# Tuning a nanobody against a staphylococcal ASCH domain protein

Let's begin with the surface that the nanobody covered: a stretch of exposed β-strand, flanked by loops and helices, on an ASCH domain-containing protein from Staphylococcus. Every structure and binding effect you'll meet here was computed, and none was measured.

Here is the target: MEHHMKLNNEPFQQIKNGTKTVEIRLHDEKRQQVRANDIIIFSHIEDKNKTIKVKVKETVEFPSFQALLKQYTNEEIGADKDTQLSQNLASLYNIYSQRDELDYGVLAINIRLIK

And here is the starting nanobody: EVQLVESGGGLVQPGGSLRLSCAASGRTDAIYASAWYRQAPGKGRELVAGILFNGRTNYADSVKGRFTISRDNAKNTLYLQMNSLRPEDTAVYYCAAATGRRSGGSPYDPDFYQYWGQGTLVTVSS

Predicted structure:
Amino acid sequence: MEHHMKLNNEPFQQIKNGTKTVEIRLHDEKRQQVRANDIIIFSHIEDKNKTIKVKVKETVEFPSFQALLKQYTNEEIGADKDTQLSQNLASLYNIYSQRDELDYGVLAINIRLIK
Amino acid sequence: EVQLVESGGGLVQPGGSLRLSCAASGRTDAIYASAWYRQAPGKGRELVAGILFNGRTNYADSVKGRFTISRDNAKNTLYLQMNSLRPEDTAVYYCAAATGRRSGGSPYDPDFYQYWGQGTLVTVSS
Repeated sequence: MEHHMKLNNEPFQQIKNGTKTVEIRLHDEKRQQVRANDIIIFSHIEDKNKTIKVKVKETVEFPSFQALLKQYTNEEIGADKDTQLSQNLASLYNIYSQRDELDYGVLAINIRLIK
Repeated sequence: EVQLVESGGGLVQPGGSLRLSCAASGRTDAIYASAWYRQAPGKGRELVAGILFNGRTNYADSVKGRFTISRDNAKNTLYLQMNSLRPEDTAVYYCAAATGRRSGGSPYDPDFYQYWGQGTLVTVSS
């Protein structure tokens, strides 16, 4: 199955370069349909002509971003090596509300770039 | 690093009630799903009831309408209220917990759960 999602420039470049292998999302209705071996096409949020295609290796559902962040390294999620968990968590809460985290839970999407 | 301890088992007459408790400790904030399983002598473990972190529940057909799973997050305690007990409910009851759900995982599969308690015996007999 094929899914379409948007990325800001930094995570877009990190996935394109192969340095980021885990994408973090709310487990909302759209993400509830993502399965292992599915295809995701990421579009650059500011330039729709820029796209990258990845294969989903697996998904892992967690009750919270904090639980997810304890499972993955900074490198896997595209954070700087020395970033503290609290800094990663604060960055996620700039994007997502704690209400939505409680209502949906969160999803780690483990991906591999398709050339 | 989740520890689970069950209590509340015992001997009860048919038609009676029991409430099982499961105290969780350790990384309880990471629990994605909890469940009660049971195992009768000579049989495999079977799901009785499950509850997800968001409160959604599921029940085995054999216990629907008679058993209720619930959770007290302040006490990190999972409960199973068992009403209208029958002799076929006799089993060792186990508390189980999972800290994440990998793609393709089913809460009906015991391998879904990483943490298990020691079990508490429920005997339903005259």

Numbering runs sequentially along each chain, without an antibody scheme. At the start, binder R101, R102 and S103 in CDR3 lay along target residues E58 to E61. Binder Y32 in CDR1 and F53 in CDR2 met around target P63, and binder D29 formed a salt bridge with target K70. Each mutant was compared with the best design so far, which I'll call the parent sequence. Mutations always refer to the binder.

## S103→D

Here's what S103→D did to this binder: it greatly raised predicted affinity. Serine had packed against target T59 and hydrogen-bonded to its backbone. Aspartate kept the bonding but leaned against target E58. Two neighbouring negative charges would normally repel, so these contacts don't readily explain the gain. This mutant became the parent sequence.

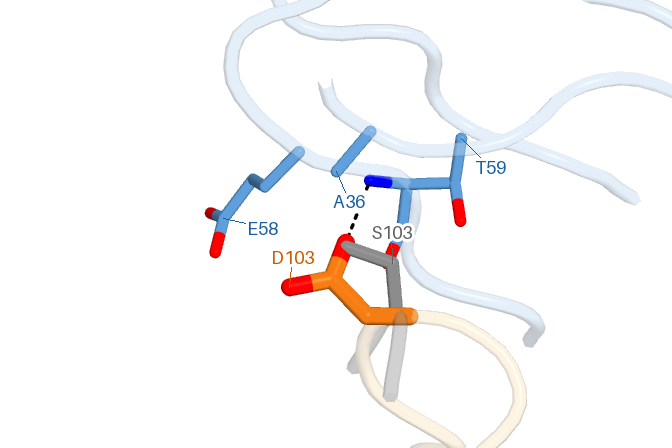
S103→D beside target A36, E58 and T59, with the old side chain gray, the new one orange and target residues blue. Only one of the repeated predictions is pictured each time, with dashes for its possible hydrogen bonds; the discussion ignores those that don't recur across predictions.

## A30→N

Predicted affinity after A30→N was reduced. In CDR1, alanine had only grazed target P63 and A67, whereas asparagine rested against A67. Perhaps a polar amide was a poor partner for that methyl group. Alanine stayed.

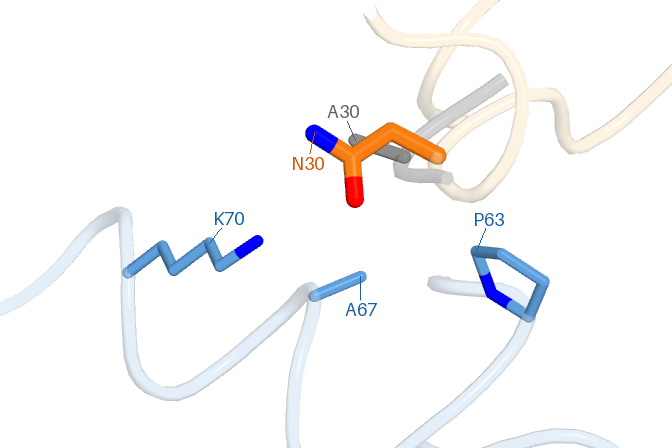
A30→N with target P63, A67 and K70.

## I31→F and R101→Y

With I31→F and R101→Y, modelled binding weakened sharply, and the pair was dropped. I31 had just brushed target P63, while R101 had held target E61 through backbone pairing, packing and a salt bridge. The mutant couldn't be placed reliably. Losing the positive charge is a plausible cause, but added bulk at 31 may also have mattered.

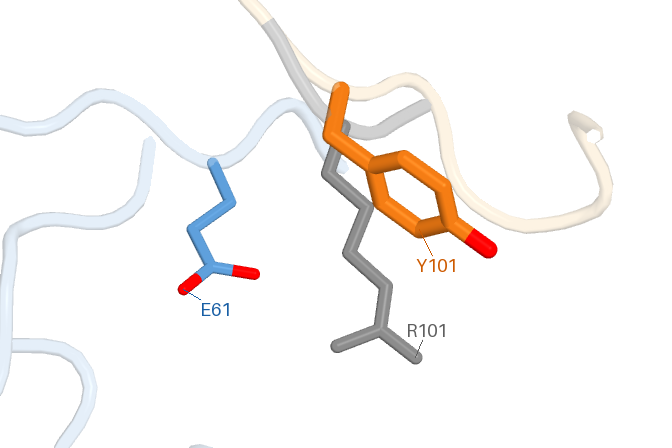
R101→Y with target E61.

## F53→N

In silico, F53→N lowered affinity greatly. The phenylalanine ring had lain against target P63 and G105, and with asparagine the binder's placement became uncertain. A small polar group probably couldn't replace that broad nonpolar face, and the parent sequence stood.

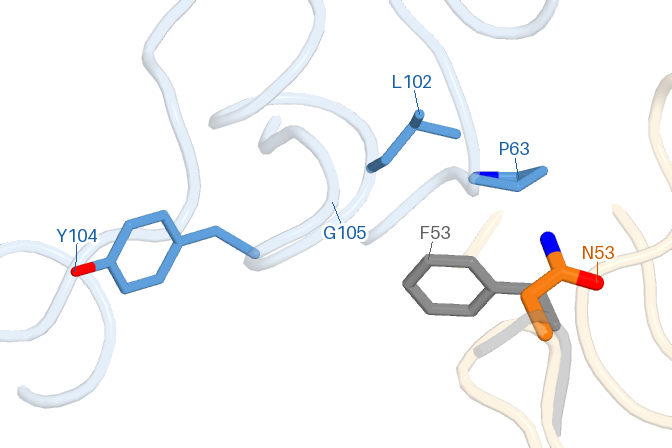
F53→N, laid onto the earlier design's pose, with target P63, L102, Y104 and G105.

## Y108→E

Set against the parent sequence, the Y108→E mutant was predicted to bind about equally well. Neither residue at this CDR3 position made lasting contact with the target, which may explain the indifference. The mutation wasn't kept.

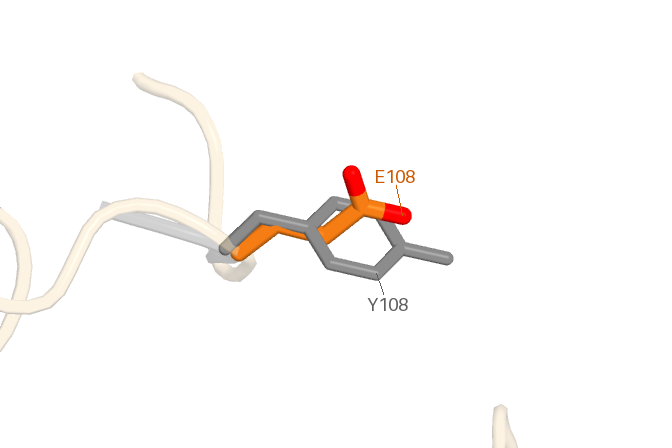
Y108→E, with no target residue near enough to draw.

## G100→Y and G105→E

Here's what G100→Y and G105→E did together: they raised predicted affinity, and both were carried forward. In CDR3, G100 had scarcely reached target V60 and E61, but tyrosine packed against V60 and F62. Binder position 105 had no stable contact before or after. The new hydrophobic packing is the tempting explanation, although neither mutation was tested alone.

Other contacts shifted too. Binder F53 picked up target Y104, and binder D103 turned from target E58 toward R35. Target K70 lost its salt bridge to binder D29 and gained a positively charged neighbour, binder R27.

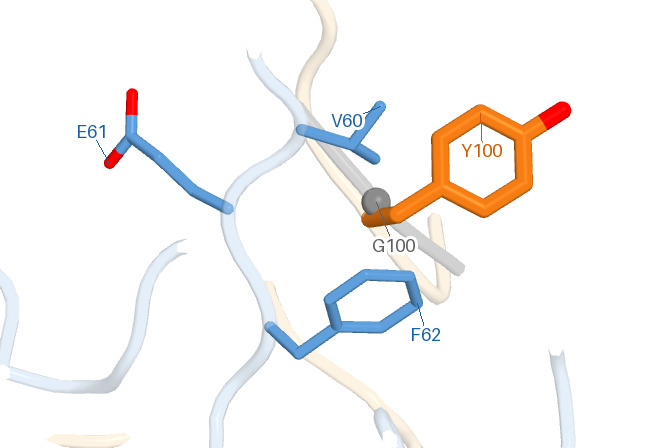
G100→Y with target V60, E61 and F62.

## R101→N

Computed affinity after R101→N was reduced, so arginine stayed. Asparagine preserved the backbone pairing and packing with target E61, but replaced the salt bridge with a neutral hydrogen bond, suggesting that the charge mattered. Binder D103 also slipped from target R35 and A36 back toward E58.

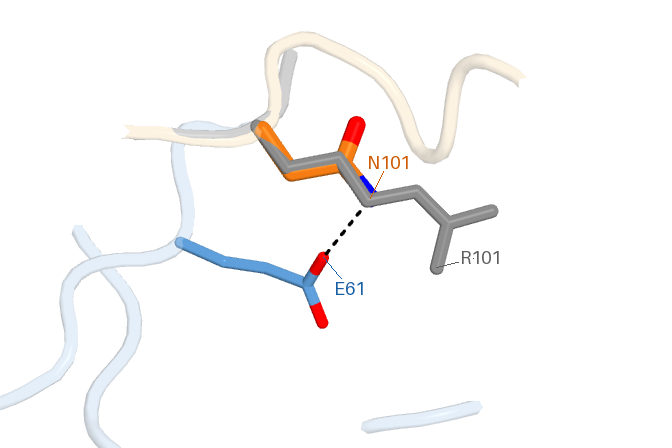
R101→N with target E61.

## D103→R and Y108→E

With D103→R and Y108→E, predicted binding became much weaker, and neither was kept. Binder D103 had made a salt bridge to target R35 and a hydrogen bond to the backbone of A36. Arginine bonded to the backbones of target Q32 and V34 instead, but brought positive charge beside R35, a likely penalty. Position 108 still had no steady partner.

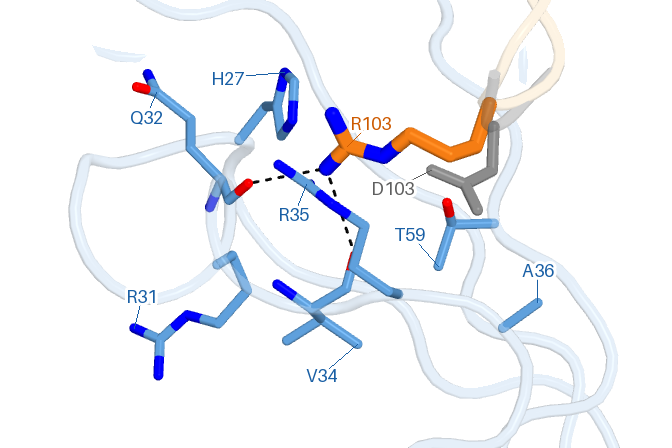
D103→R with target residues including Q32, V34, R35 and A36.

## Y32→D and N54→S

In silico, Y32→D with N54→S cut affinity severely and left no dependable pose. Y32 had hydrogen-bonded to target E61 and covered E61, F62 and P63, while N54 in CDR2 had bonded to the backbone of the target's own D103. Swapping a ring for an acid near E61 looks costly, but we can't separate the two mutations. Both were discarded.

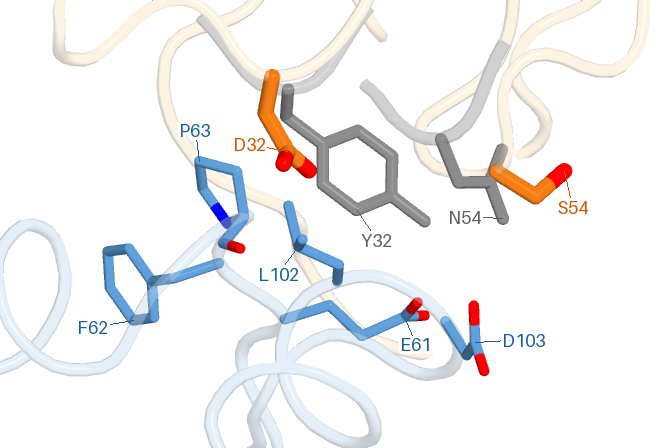
Y32→D and N54→S, laid onto the earlier design's pose, with target E61, F62, P63, L102 and D103.

## D103→S and E105→R

Compared with the parent sequence, the mutant carrying D103→S and E105→R was judged about equivalent in predicted binding, and wasn't adopted. Serine gave up target R35 and A36 but held T59 through packing and hydrogen bonds. Binder position 105 remained without a regular contact. Notice that aspartate's earlier advantage didn't show here. The changed background or R105 might have compensated, but the contacts don't settle it.

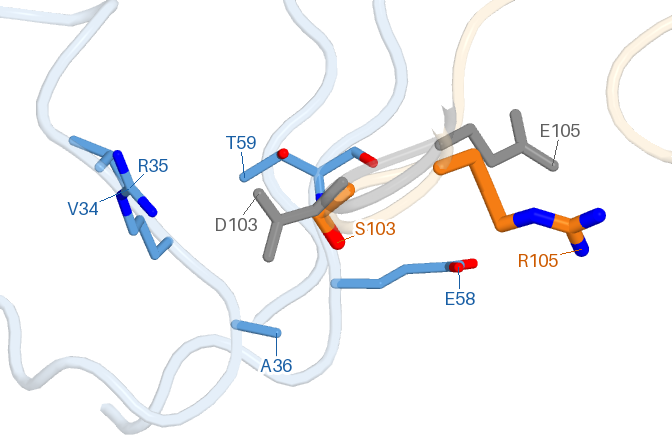
D103→S and E105→R with target V34, R35, A36, E58 and T59.

## F53→R and D103→L

Here's what F53→R and D103→L did: they lowered expected affinity steeply, leaving no trustworthy pose. A flexible, charged chain replaced the ring on target P63, Y104 and G105, and leucine couldn't supply aspartate's salt bridge to target R35. Either could have hurt, and neither was retained.

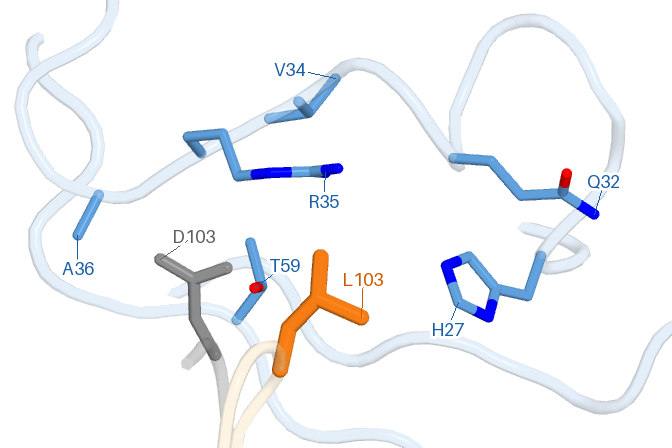
D103→L with target residues including R35, A36 and T59.

## R101→H

Modelled affinity after R101→H was greatly reduced. Histidine hydrogen-bonded to target E61 and kept the backbone pairing, but lost both the salt bridge and the packing. Asparagine had at least kept the packing, which may be why it suffered less. Arginine remained.

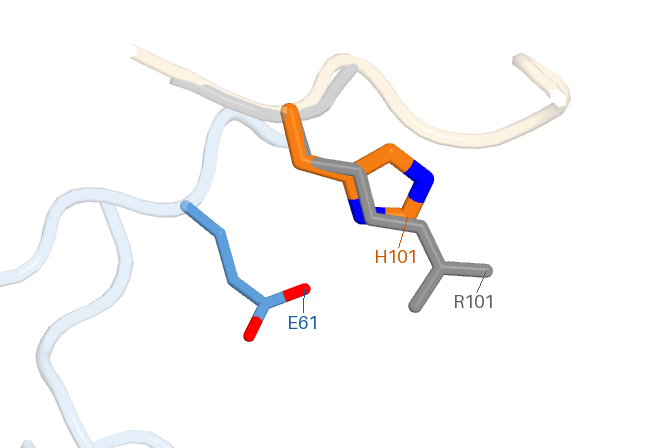
R101→H with target E61.

## Y32→V and Y100→V

With Y32→V and Y100→V, computed binding fell a long way, and the parent sequence stood. Between them, the two rings had covered target V60 through P63. Valine is hydrophobic but probably too short to do the same. Without a reliable pose or single mutants, we can't divide the blame.

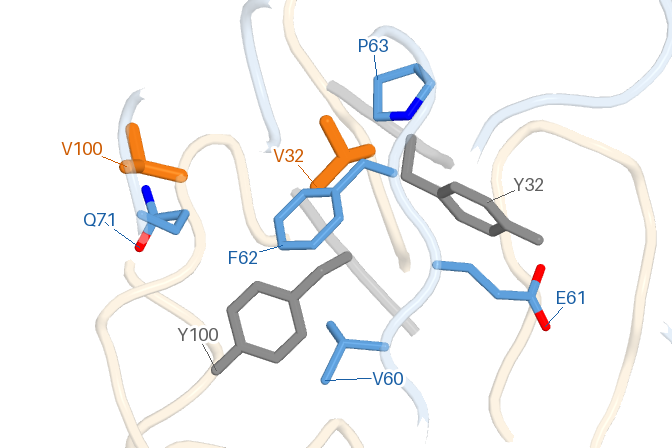
Y32→V and Y100→V with target V60, E61, F62, P63 and Q71.

## D103→R

In silico, D103→R alone lowered affinity sharply and was rejected. Arginine reached the backbone of target Q32, but again put like charge where the salt bridge to R35 had been, and this time lost the backbone pairing with T59. So it needed no help from Y108→E to do harm.

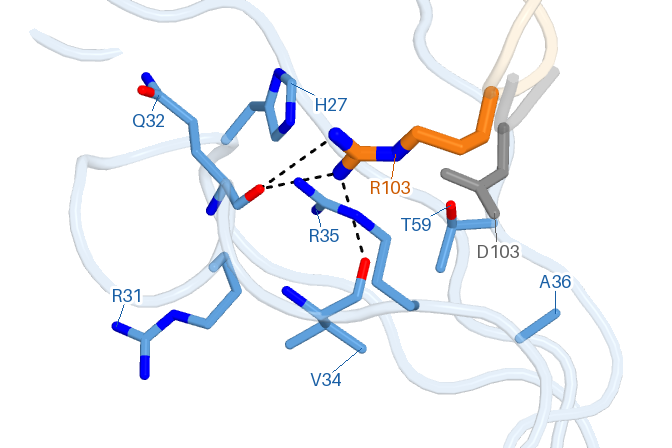
D103→R with target residues including Q32, R35 and T59.

## Y32→F

Weighed against the parent sequence, the Y32→F mutant was predicted to bind better, and took its place. Removing the hydroxyl cost a hydrogen bond to target E61, yet the ring still covered E61, F62 and P63. Perhaps that bond hadn't repaid the cost of taking the hydroxyl out of water. Meanwhile, binder R102 and D103 settled against target E58, with the aspartate giving up its hold on R35 and A36.

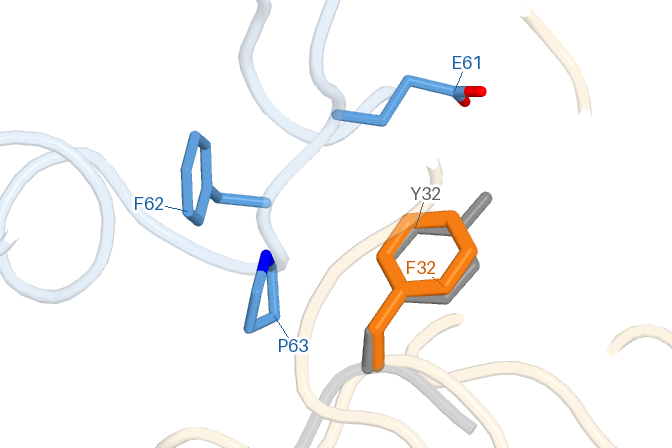
Y32→F with target E61, F62 and P63.

## F53→M and D103→T

Here's what F53→M and D103→T did: they greatly lowered predicted affinity, and both were dropped. The ring had rested on target P63, Y104 and G105, and the aspartate had lain along E58 and T59. Methionine lacks a flat face and threonine branches close to the backbone, but the mutant's placement was too uncertain to tell which mattered.

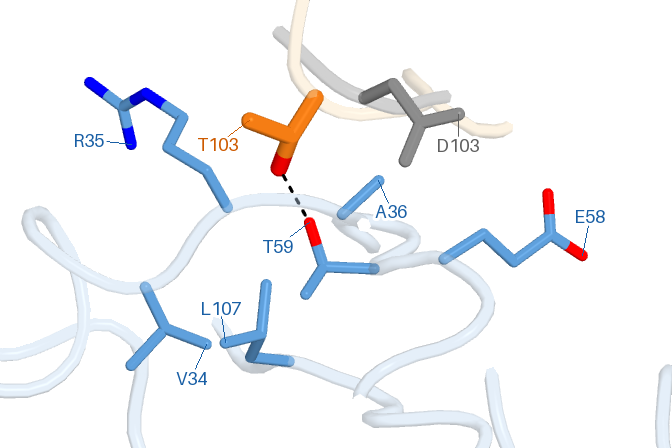
D103→T with target residues including R35, E58 and T59.

## D103→H

Expected affinity after D103→H was reduced, so aspartate stayed. Histidine kept the backbone pairing with target T59 and left E58 to pack against and hydrogen-bond with R35. Those gains may not have offset losing the other hydrogen bond to T59, along with binder R102's packing on E58.

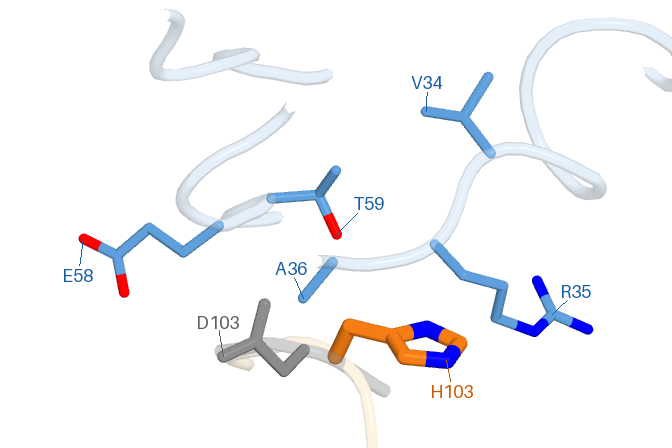
D103→H with target V34, R35, A36, E58 and T59.

## F53→V

With F53→V, modelled binding weakened drastically, and no convincing pose emerged. Valine presumably couldn't span target P63, Y104 and G105 as the ring had, so being nonpolar wasn't enough. Phenylalanine stayed.

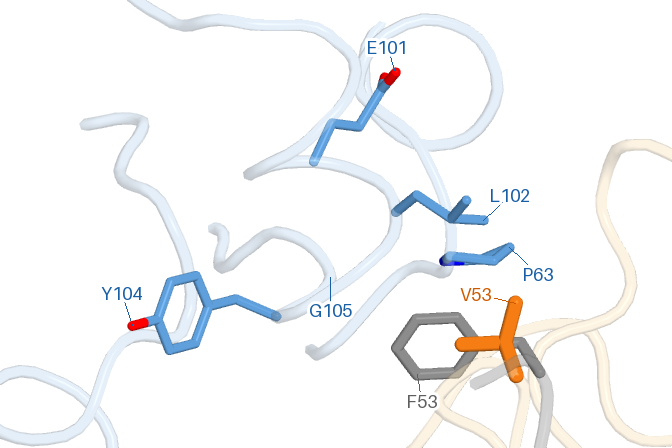
F53→V with target P63, E101, L102, Y104 and G105.

## The design and its target

The best design carried Y32→F, G100→Y, S103→D and G105→E, and was predicted to bind far better than the start, with a confidently modelled interface.

Here is its sequence: EVQLVESGGGLVQPGGSLRLSCAASGRTDAIFASAWYRQAPGKGRELVAGILFNGRTNYADSVKGRFTISRDNAKNTLYLQMNSLRPEDTAVYYCAAATYRRDGESPYDPDFYQYWGQGTLVTVSS

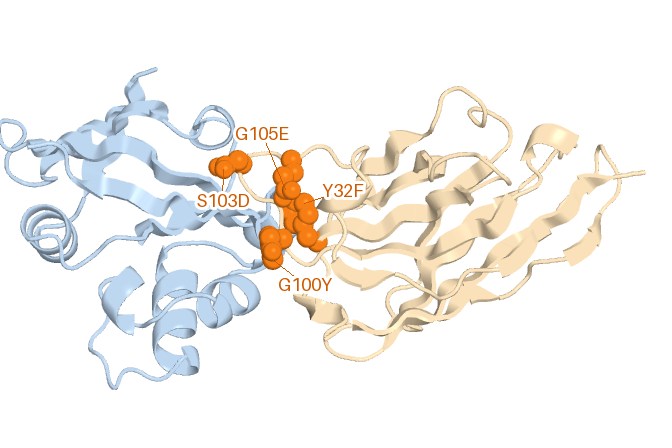
The whole final complex, with the target pale blue, the binder pale orange and side chains that differ from the start as orange spheres.

So what did this target want? The predictions favored aromatic rings over its patch around V60, F62 and P63: phenylalanine at binder positions 32 and 53, and probably tyrosine at 100. They also favored a CDR3 whose backbone paired with target T59 and E61, with arginine at 101 to meet E61's charge. Binder R102 bridged to target E58 and binder N54 bonded to the target backbone, though neither was tested alone. At binder position 103, aspartate was preferred, with serine tolerated in one double mutant.

The predictions argued against trading those rings for small or charged side chains, giving up arginine at 101, or placing asparagine at 30 or arginine or histidine at 103. Binder positions 105 and 108 made no steady contact, so the features to protect first are the rings and the strand pairing.